# Redesigning a minibinder against an HPF/RaiA family protein

The target is an HPF/RaiA family ribosome-associated protein from Bacteroidota.

Target sequence: MKIQFNTDKTIIGDERHEDFFTSQIATELDRFQSHISRIEAHLSDENGKKKGIGDMRCLLEARIEGKQPIAVSFQANTMEQAVSGALEKLKASLNTIIGHMQNH

Starting minibinder: MKHLKLEGLSEEAYDVMEDFYYIAKMVFDRYGIEATDKRLKKIMKAAVKAWKKQEKEKGFDPHIFLYLQGGEIRKEVKRLQ

Here is the predicted structure of the unmutated complex.
């Protein structure tokens, strides 16, 4: 399973944040790795930082072998919350879509 | 997404359409297609229409709906290339 992590130009990102989120994504999606060839993650700041409140959005796209990609989006106040929420949505969608294919 | 004036949506439907909106923008950007309001409104209106029709059907699942609408974005991208 290959993971690509992208941040919006307006987010002050460094290798520690990328490594942290990449490790989280790999760990949380490990049970699906036989189905997933690639994860693409996008983290962006929706409104800029006015008055110290961030408005982050994480988009996750999972490329499934032989199927069209599954994509989700989640908005939260922090990068960590946006990534975690998007992962929960993606896991729910994976359970549904993979379960649907298996129960054909 | 509010500027597209998508009306008549339940809270659940609105949340799903908001996810779809941002997914559509990401896919357009990936393929070098300008995500104009006209292009976004076209696919968003079709998705709203599909949601209103399908939400009444037995076994309706928003995860399946969103997945299938992802295919409609990619179909539109292919048409625009």
């Amino acid at each position: 399973m290959k993971i690509q992590f992208n941040t919006d130009k307006t987010i002050i990102g460094d290798e520690r944040h990328e490594d942290f989120f990449t490790s989280q994504i790999a760990t949380e999606l490990d049970r699906f790795q036989s189905h997933i060839s690639r994860i693409e993650a996008h983290l962006s700041d929706e409104n800029g930082k006015k008055k110290g409140i961030g408005d982050m959005r994480c988009l996750l796209e999972a490329r499934i072998e032989g199927k069209q990609p599954i994509a989700v989006s989640f908005q939260a106040n922090t990068m960590e919350q946006a990534v975690s929420g998007a992962l929960e949505k993606l896991k729910a969608s994976l359970n549904t879509i993979i379960g649907h294919m298996q129960n054909h | 997404m509010k500027h597209l004036k998508l009306e008549g949506l339940s809270e659940e439907a609105y949340d799903v359409m908001e996810d779809f909106y941002y997914i559509a923008k990401m896919v357009f950007d990936r393929y070098g297609i300008e995500a104009t309001d006209k292009r976004l409104k076209k696919i968003m209106k079709a998705a709203v229409k599909a949601w209103k029709k399908q939400e009444k059907e037995k076994g309706f699942d928003p995860h399946i709906f969103l997945y299938l609408q992802g295919g409609e974005i990619r179909k539109e991208v292919k048409r625009l290339q």

Every structure here, like every gain, loss or tie in binding, is computed rather than measured.

## Glu18 to Asn and Ile64 to Val

In the binder's first helix, Glu18 grazes target Arg57, while Ile64 in its third helix rests against target Thr96 and His100. In the prediction, this variant looks like neither a better nor a worse binder than the starting design, which remains the baseline.

Asn18 still grazes Arg57, and the shorter Val64 only brushes target Thr96 and Ile97. Close packing at position 64 may be dispensable.

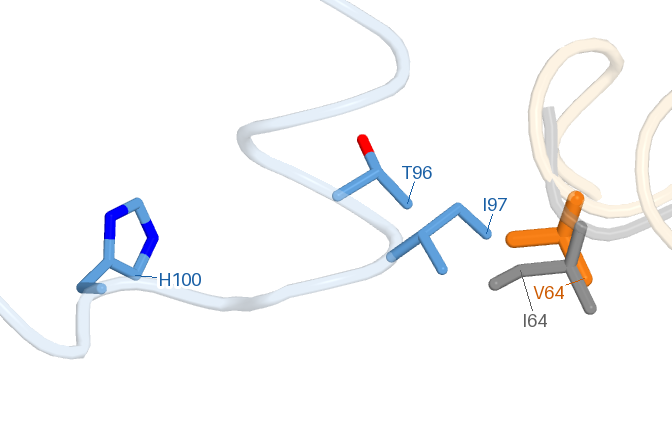
Ile64 to Val, with the old side chain gray, the new one orange, and target Thr96, Ile97 and His100 blue. Here and below, any dashes link polar atoms that lie close in one sampled model; some don't hold up in repeat predictions, and the text doesn't count them.

## Arg74 to Trp

Binder Arg74, in helix 3, forms a salt bridge with target Glu61 and leans on Pro69. The binder bearing Trp here is predicted to engage the target less tightly than the baseline does.

Trp74 touches both residues but cannot pair charges, and binder Met26 also loses contact with Glu61. The missing salt bridge is the likely cost.

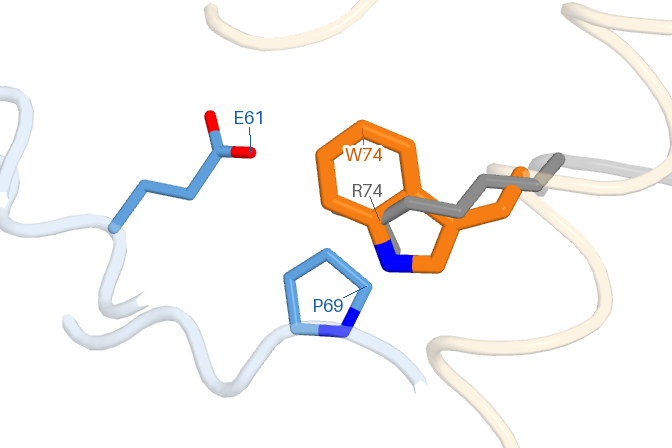
Arg74 to Trp, beside target Glu61 and Pro69.

## Ile23 to Thr

Binder Ile23, in helix 1, sits against target strand residues Ala71 and Val72. With Thr in its place, predicted affinity holds steady, and the baseline is unchanged.

Thr23 keeps those contacts and hydrogen-bonds to target Ser73. Nearby, binder Tyr31 gains a hydrogen bond to target Glu61, while binder Met26 trades Glu61 for target Arg57. The new polar contacts may offset a smaller hydrophobic surface.

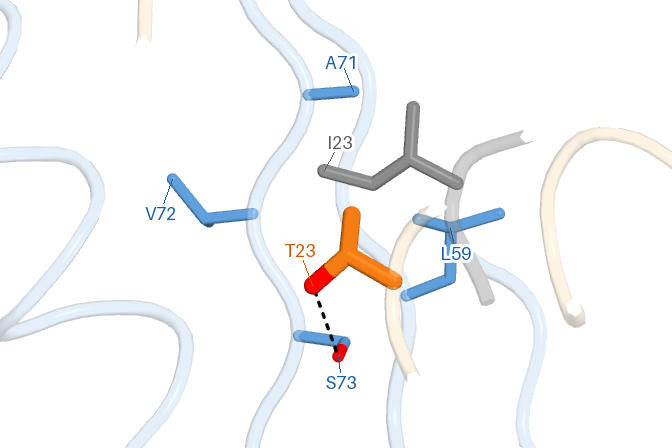
Ile23 to Thr, with target Leu59, Ala71, Val72 and Ser73.

## Ile23 to Arg and Tyr67 to Arg

This variant changes Ile23 again, along with Tyr67 in binder helix 3. That tyrosine hydrogen-bonds to target Gln68 and nestles against Gln68, Pro69, Ile70 and Ile97. Computed affinity falls sharply relative to the baseline.

The binder can no longer be placed reliably. Both changes put charge against largely nonpolar surfaces, so either could be responsible.

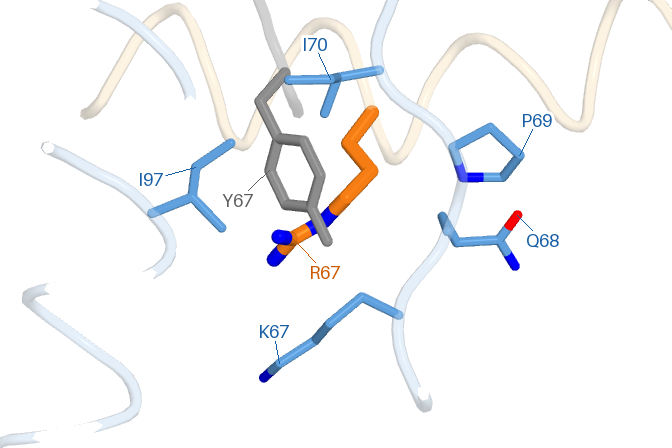
Tyr67 to Arg, with target Gln68, Pro69, Ile70 and Ile97.

## Asp61 to Asn and Tyr67 to Leu

Binder Asp61 lies in a loop and only skims target Thr96, while Tyr67 spans the target's Gln68 loop and Ile97. Together, these changes seem strongly unfavorable to predicted binding.

Asn61 still skims Thr96. Leu67 reaches target Ile70 and Ile97 but lets go of Gln68 and Pro69, hydrogen bonds included. That loss is the likelier cause, suggesting that hydrophobicity alone cannot replace the ring.

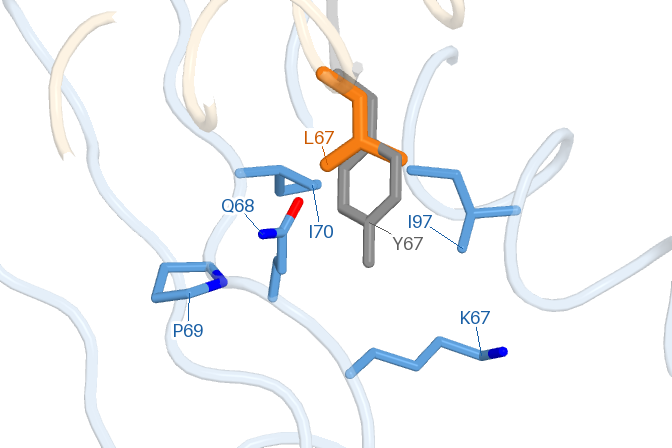
Tyr67 to Leu, with target Gln68, Pro69, Ile70 and Ile97.

## Asp19 to Lys and Tyr22 to Phe

In binder helix 1, Asp19 touches target Ser73 and pairs with Lys89. Binder Tyr22 hydrogen-bonds to target Glu46 and lies against Arg57. As modelled, the variant looks like a far worse binder than the baseline.

No trustworthy arrangement emerges. Lys19 would probably repel Lys89, and Phe22 lacks the hydroxyl for bonding to Glu46, but their effects cannot be separated.

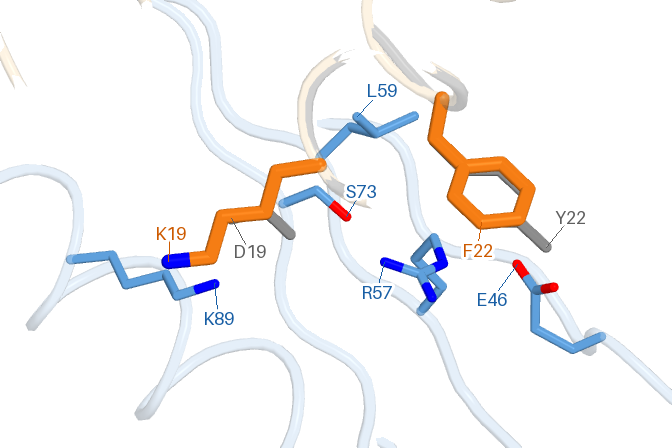
Asp19 to Lys and Tyr22 to Phe, laid onto the earlier design's pose, with target Glu46, Arg57, Ser73 and Lys89.

## Tyr67 to Arg and Arg74 to Gln

Both changes fall in binder helix 3, where Tyr67 holds the target's Gln68 loop and Arg74 pairs with target Glu61. The binder bearing them is expected to engage the target much less tightly than the baseline does.

Its position is too uncertain for contacts to be read. Giving up the aromatic ring and the salt bridge together plausibly unseats this helix.

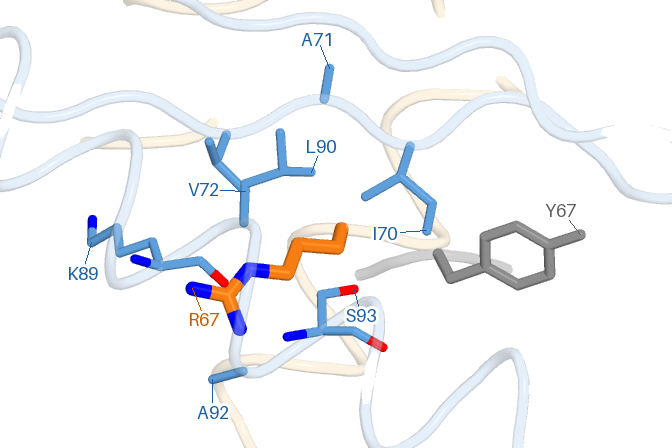
Tyr67 to Arg, with target residues including Ile70, Val72, Lys89 and Ser93.

## Asp61 to Gln and Leu66 to Met

Binder Asp61 makes only glancing contact with target Thr96, as does Leu66, in binder helix 3, with target Ala71. When both are changed, predicted affinity drops steeply.

There is no dependable model of the complex, and such light original contacts do not explain the loss.

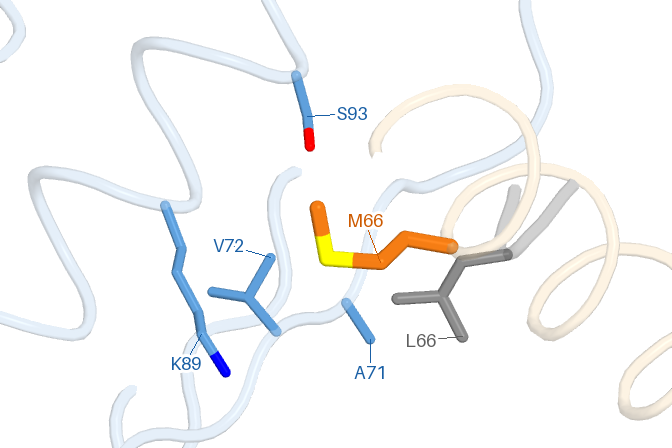
Leu66 to Met, with target Ala71, Val72, Lys89 and Ser93.

## Asp61 to Ser

Here the binder's loop residue Asp61, at the fringe of target Thr96, changes alone. For this variant, computed affinity stays level, and the change is not kept.

Ser61 is just as peripheral. Contacts appear elsewhere, including a salt bridge from binder Asp19 to target Arg57, without evident benefit. The loop apparently does not need this negative charge.

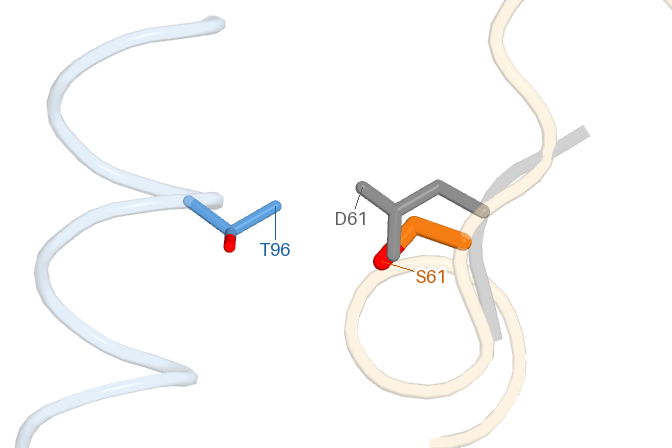
Asp61 to Ser, beside target Thr96.

## Arg30 to Tyr and Leu66 to Asn

Arg30, in binder helix 1, forms salt bridges with target Glu40 and Glu61, and binder Leu66 brushes target Ala71. Placed in the baseline, these changes appear highly unfavorable to modelled binding.

The prediction settles on no convincing placement. Tyr30 cannot balance the acidic patch, and polar Asn66 may disturb the binder's helix, so both are suspects.

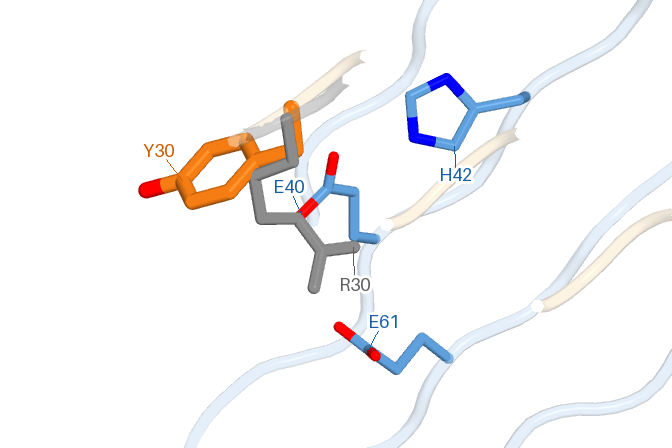
Arg30 to Tyr, laid onto the earlier design's pose, with target Glu40, His42 and Glu61.

## Tyr31 to Glu

Tyr31, in binder helix 1, makes no lasting contact with the target. The Glu variant looks like a better binder in the prediction and becomes the new baseline.

Glu31 makes no lasting contact either, though binder Asp19 gains a salt bridge to target Arg57. That bridge also appears with Asp61 to Ser, to no advantage, so the contacts leave this gain unexplained.

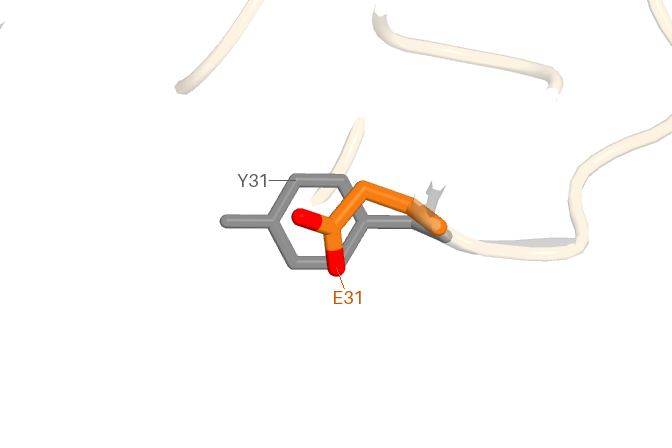
Tyr31 to Glu, with no target residue near enough to draw.

## Phe20 to Leu and Glu55 to Lys

Neither Phe20 in binder helix 1 nor Glu55 in helix 2 consistently touches the target. The binder bearing both changes is predicted to engage it more tightly than the baseline does, and both are carried forward.

The new side chains also stay off the interface. Binder Asp19 now hydrogen-bonds to the backbone and side chain of target Ser73 and releases Arg57, which binder Glu18 leans on instead. Some packing against target Val72 and His42 is lost. Helix 1 may be settling differently, through either change.

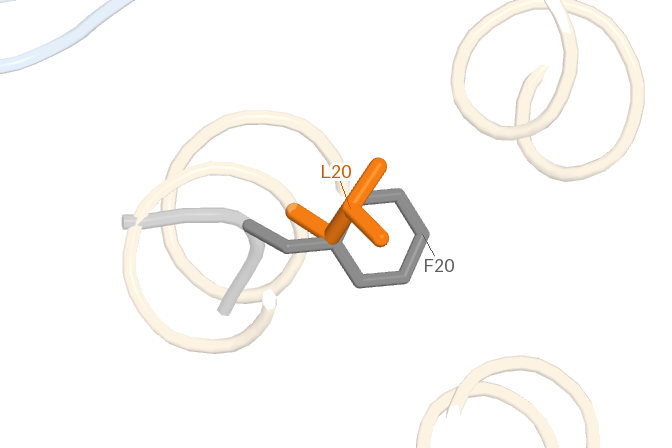
Phe20 to Leu, with no target residue close enough to show.

## Tyr67 to Thr

Binder Tyr67 still hydrogen-bonds to target Gln68 and covers Pro69, Ile70 and Ile97. With Thr there, the binder's computed affinity falls.

Thr67 touches Gln68 and Ile97 but loses the hydrogen bonds, along with Pro69 and Ile70. A short, branched side chain is probably unable to span this site.

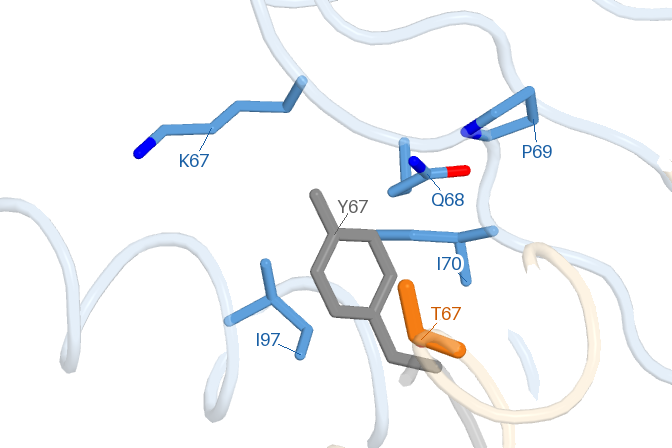
Tyr67 to Thr, with target Gln68, Pro69, Ile70 and Ile97.

## Asp19 to Tyr and Tyr67 to Phe

Binder Asp19 now rests on target Val72, hydrogen-bonds to Ser73 and pairs with Lys89, while binder Tyr67 grips the target's Gln68 loop. For this variant, predicted affinity falls far below the baseline.

No reliable complex is available to inspect. Phe67 removes only a hydroxyl, whereas Tyr19 removes a charge and adds bulk, making it the likelier culprit.

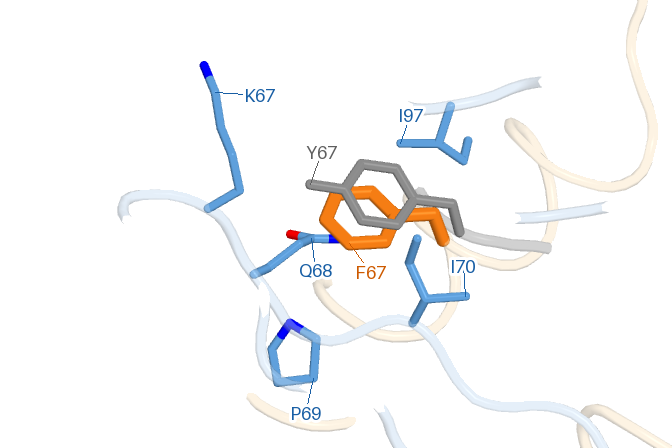
Tyr67 to Phe, laid onto the earlier design's pose, with target Gln68, Pro69, Ile70 and Ile97.

## Asp19 to Trp

This time binder Asp19, the partner of target Ser73 and Lys89, changes by itself. Trp seems very unfavorable to predicted binding.

Trp19 lies against target Val72, Ser73 and Lys89, but the salt bridge and hydrogen bonds vanish. Binder Glu18 also loses target Arg57. Bulk is apparently a poor substitute for a small acid at this polar spot.

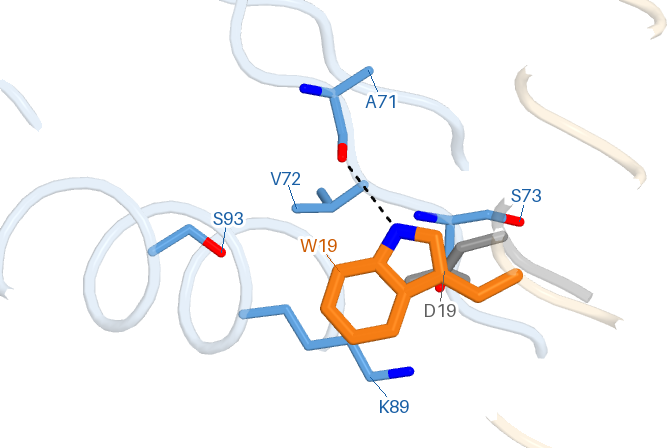
Asp19 to Trp, with target Val72, Ser73 and Lys89.

## Tyr22 to Glu and Ile23 to Thr

Binder Tyr22 hydrogen-bonds to target Glu46 and leans on Arg57, while binder Ile23 rests on target Ala71. As modelled, this variant looks like a better binder than the baseline, and replaces it.

Glu22 forms a salt bridge with Arg57 and touches target Leu59 and Ser73, while Thr23 only grazes Leu59 and Ala71. The bridge may outweigh repulsion from nearby Glu46. Ile23 to Thr was neutral alone, which points toward Glu22, although that was in an earlier baseline.

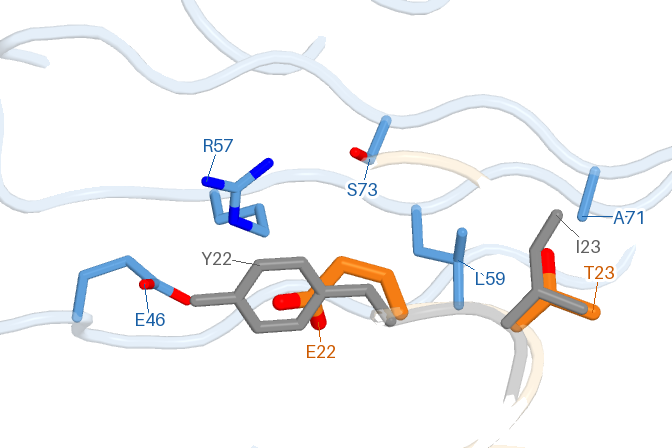
Tyr22 to Glu and Ile23 to Thr, with target Glu46, Arg57, Leu59, Ala71 and Ser73.

## Asp61 to Asn and Tyr67 to Phe

Binder Asp61 still skims target Thr96, and Tyr67 now contacts target Gln68, Ile70, Ile97 and Met101. The binder bearing both changes is expected to engage the target about as tightly as the baseline does, so neither is kept.

Asn61 stays peripheral. Phe67 loses Met101 and the hydroxyl's bond to the Gln68 backbone, but keeps its own backbone hydrogen bond and the remaining packing. The ring seems to matter more than its hydroxyl.

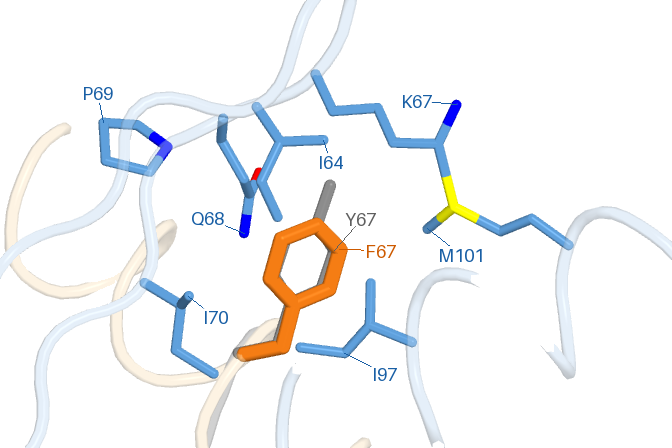
Tyr67 to Phe, with target Gln68, Ile70, Ile97 and Met101.

## The final design

The best design combines Phe20 to Leu, Tyr22 to Glu, Ile23 to Thr, Tyr31 to Glu and Glu55 to Lys. It is predicted to bind far better than the start, with a confidently modelled interface.

Final sequence: MKHLKLEGLSEEAYDVMEDLYETAKMVFDREGIEATDKRLKKIMKAAVKAWKKQKKEKGFDPHIFLYLQGGEIRKEVKRLQ

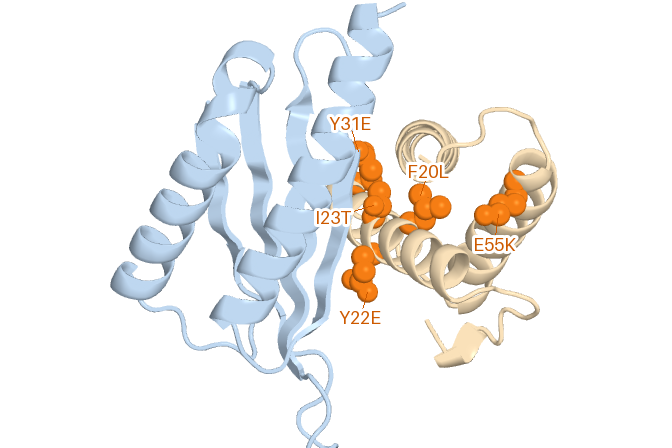
The final complex, with the target pale blue, the binder pale orange and the changed side chains as orange spheres.

## What this target wants from a binder

Along binder helix 1, the predictions favor complementary charges. Asp15 and Asp19 pair with target Lys89, and Glu18 and Glu22 with target Arg57. Further along, binder Met26 lies across target His42, Leu59 and Glu61, and binder Arg30 meets target Glu40 and Glu61.

On helix 3, they favor an aromatic ring at position 67, Tyr or Phe, against target Gln68, Ile70 and Ile97, and a positive Arg74 facing target Glu61. Binder His63 and Ile64 cover the target helix around Thr96.

The changes to avoid are bulky or positive residues at binder position 19, nonaromatic ones at 67, and loss of charge at 74 or, less certainly, 30. Leu66 deserves caution too, since both variants changing it fare badly, though neither isolates it. Positions off the interface are worth exploring, as some of the predicted gains come from there.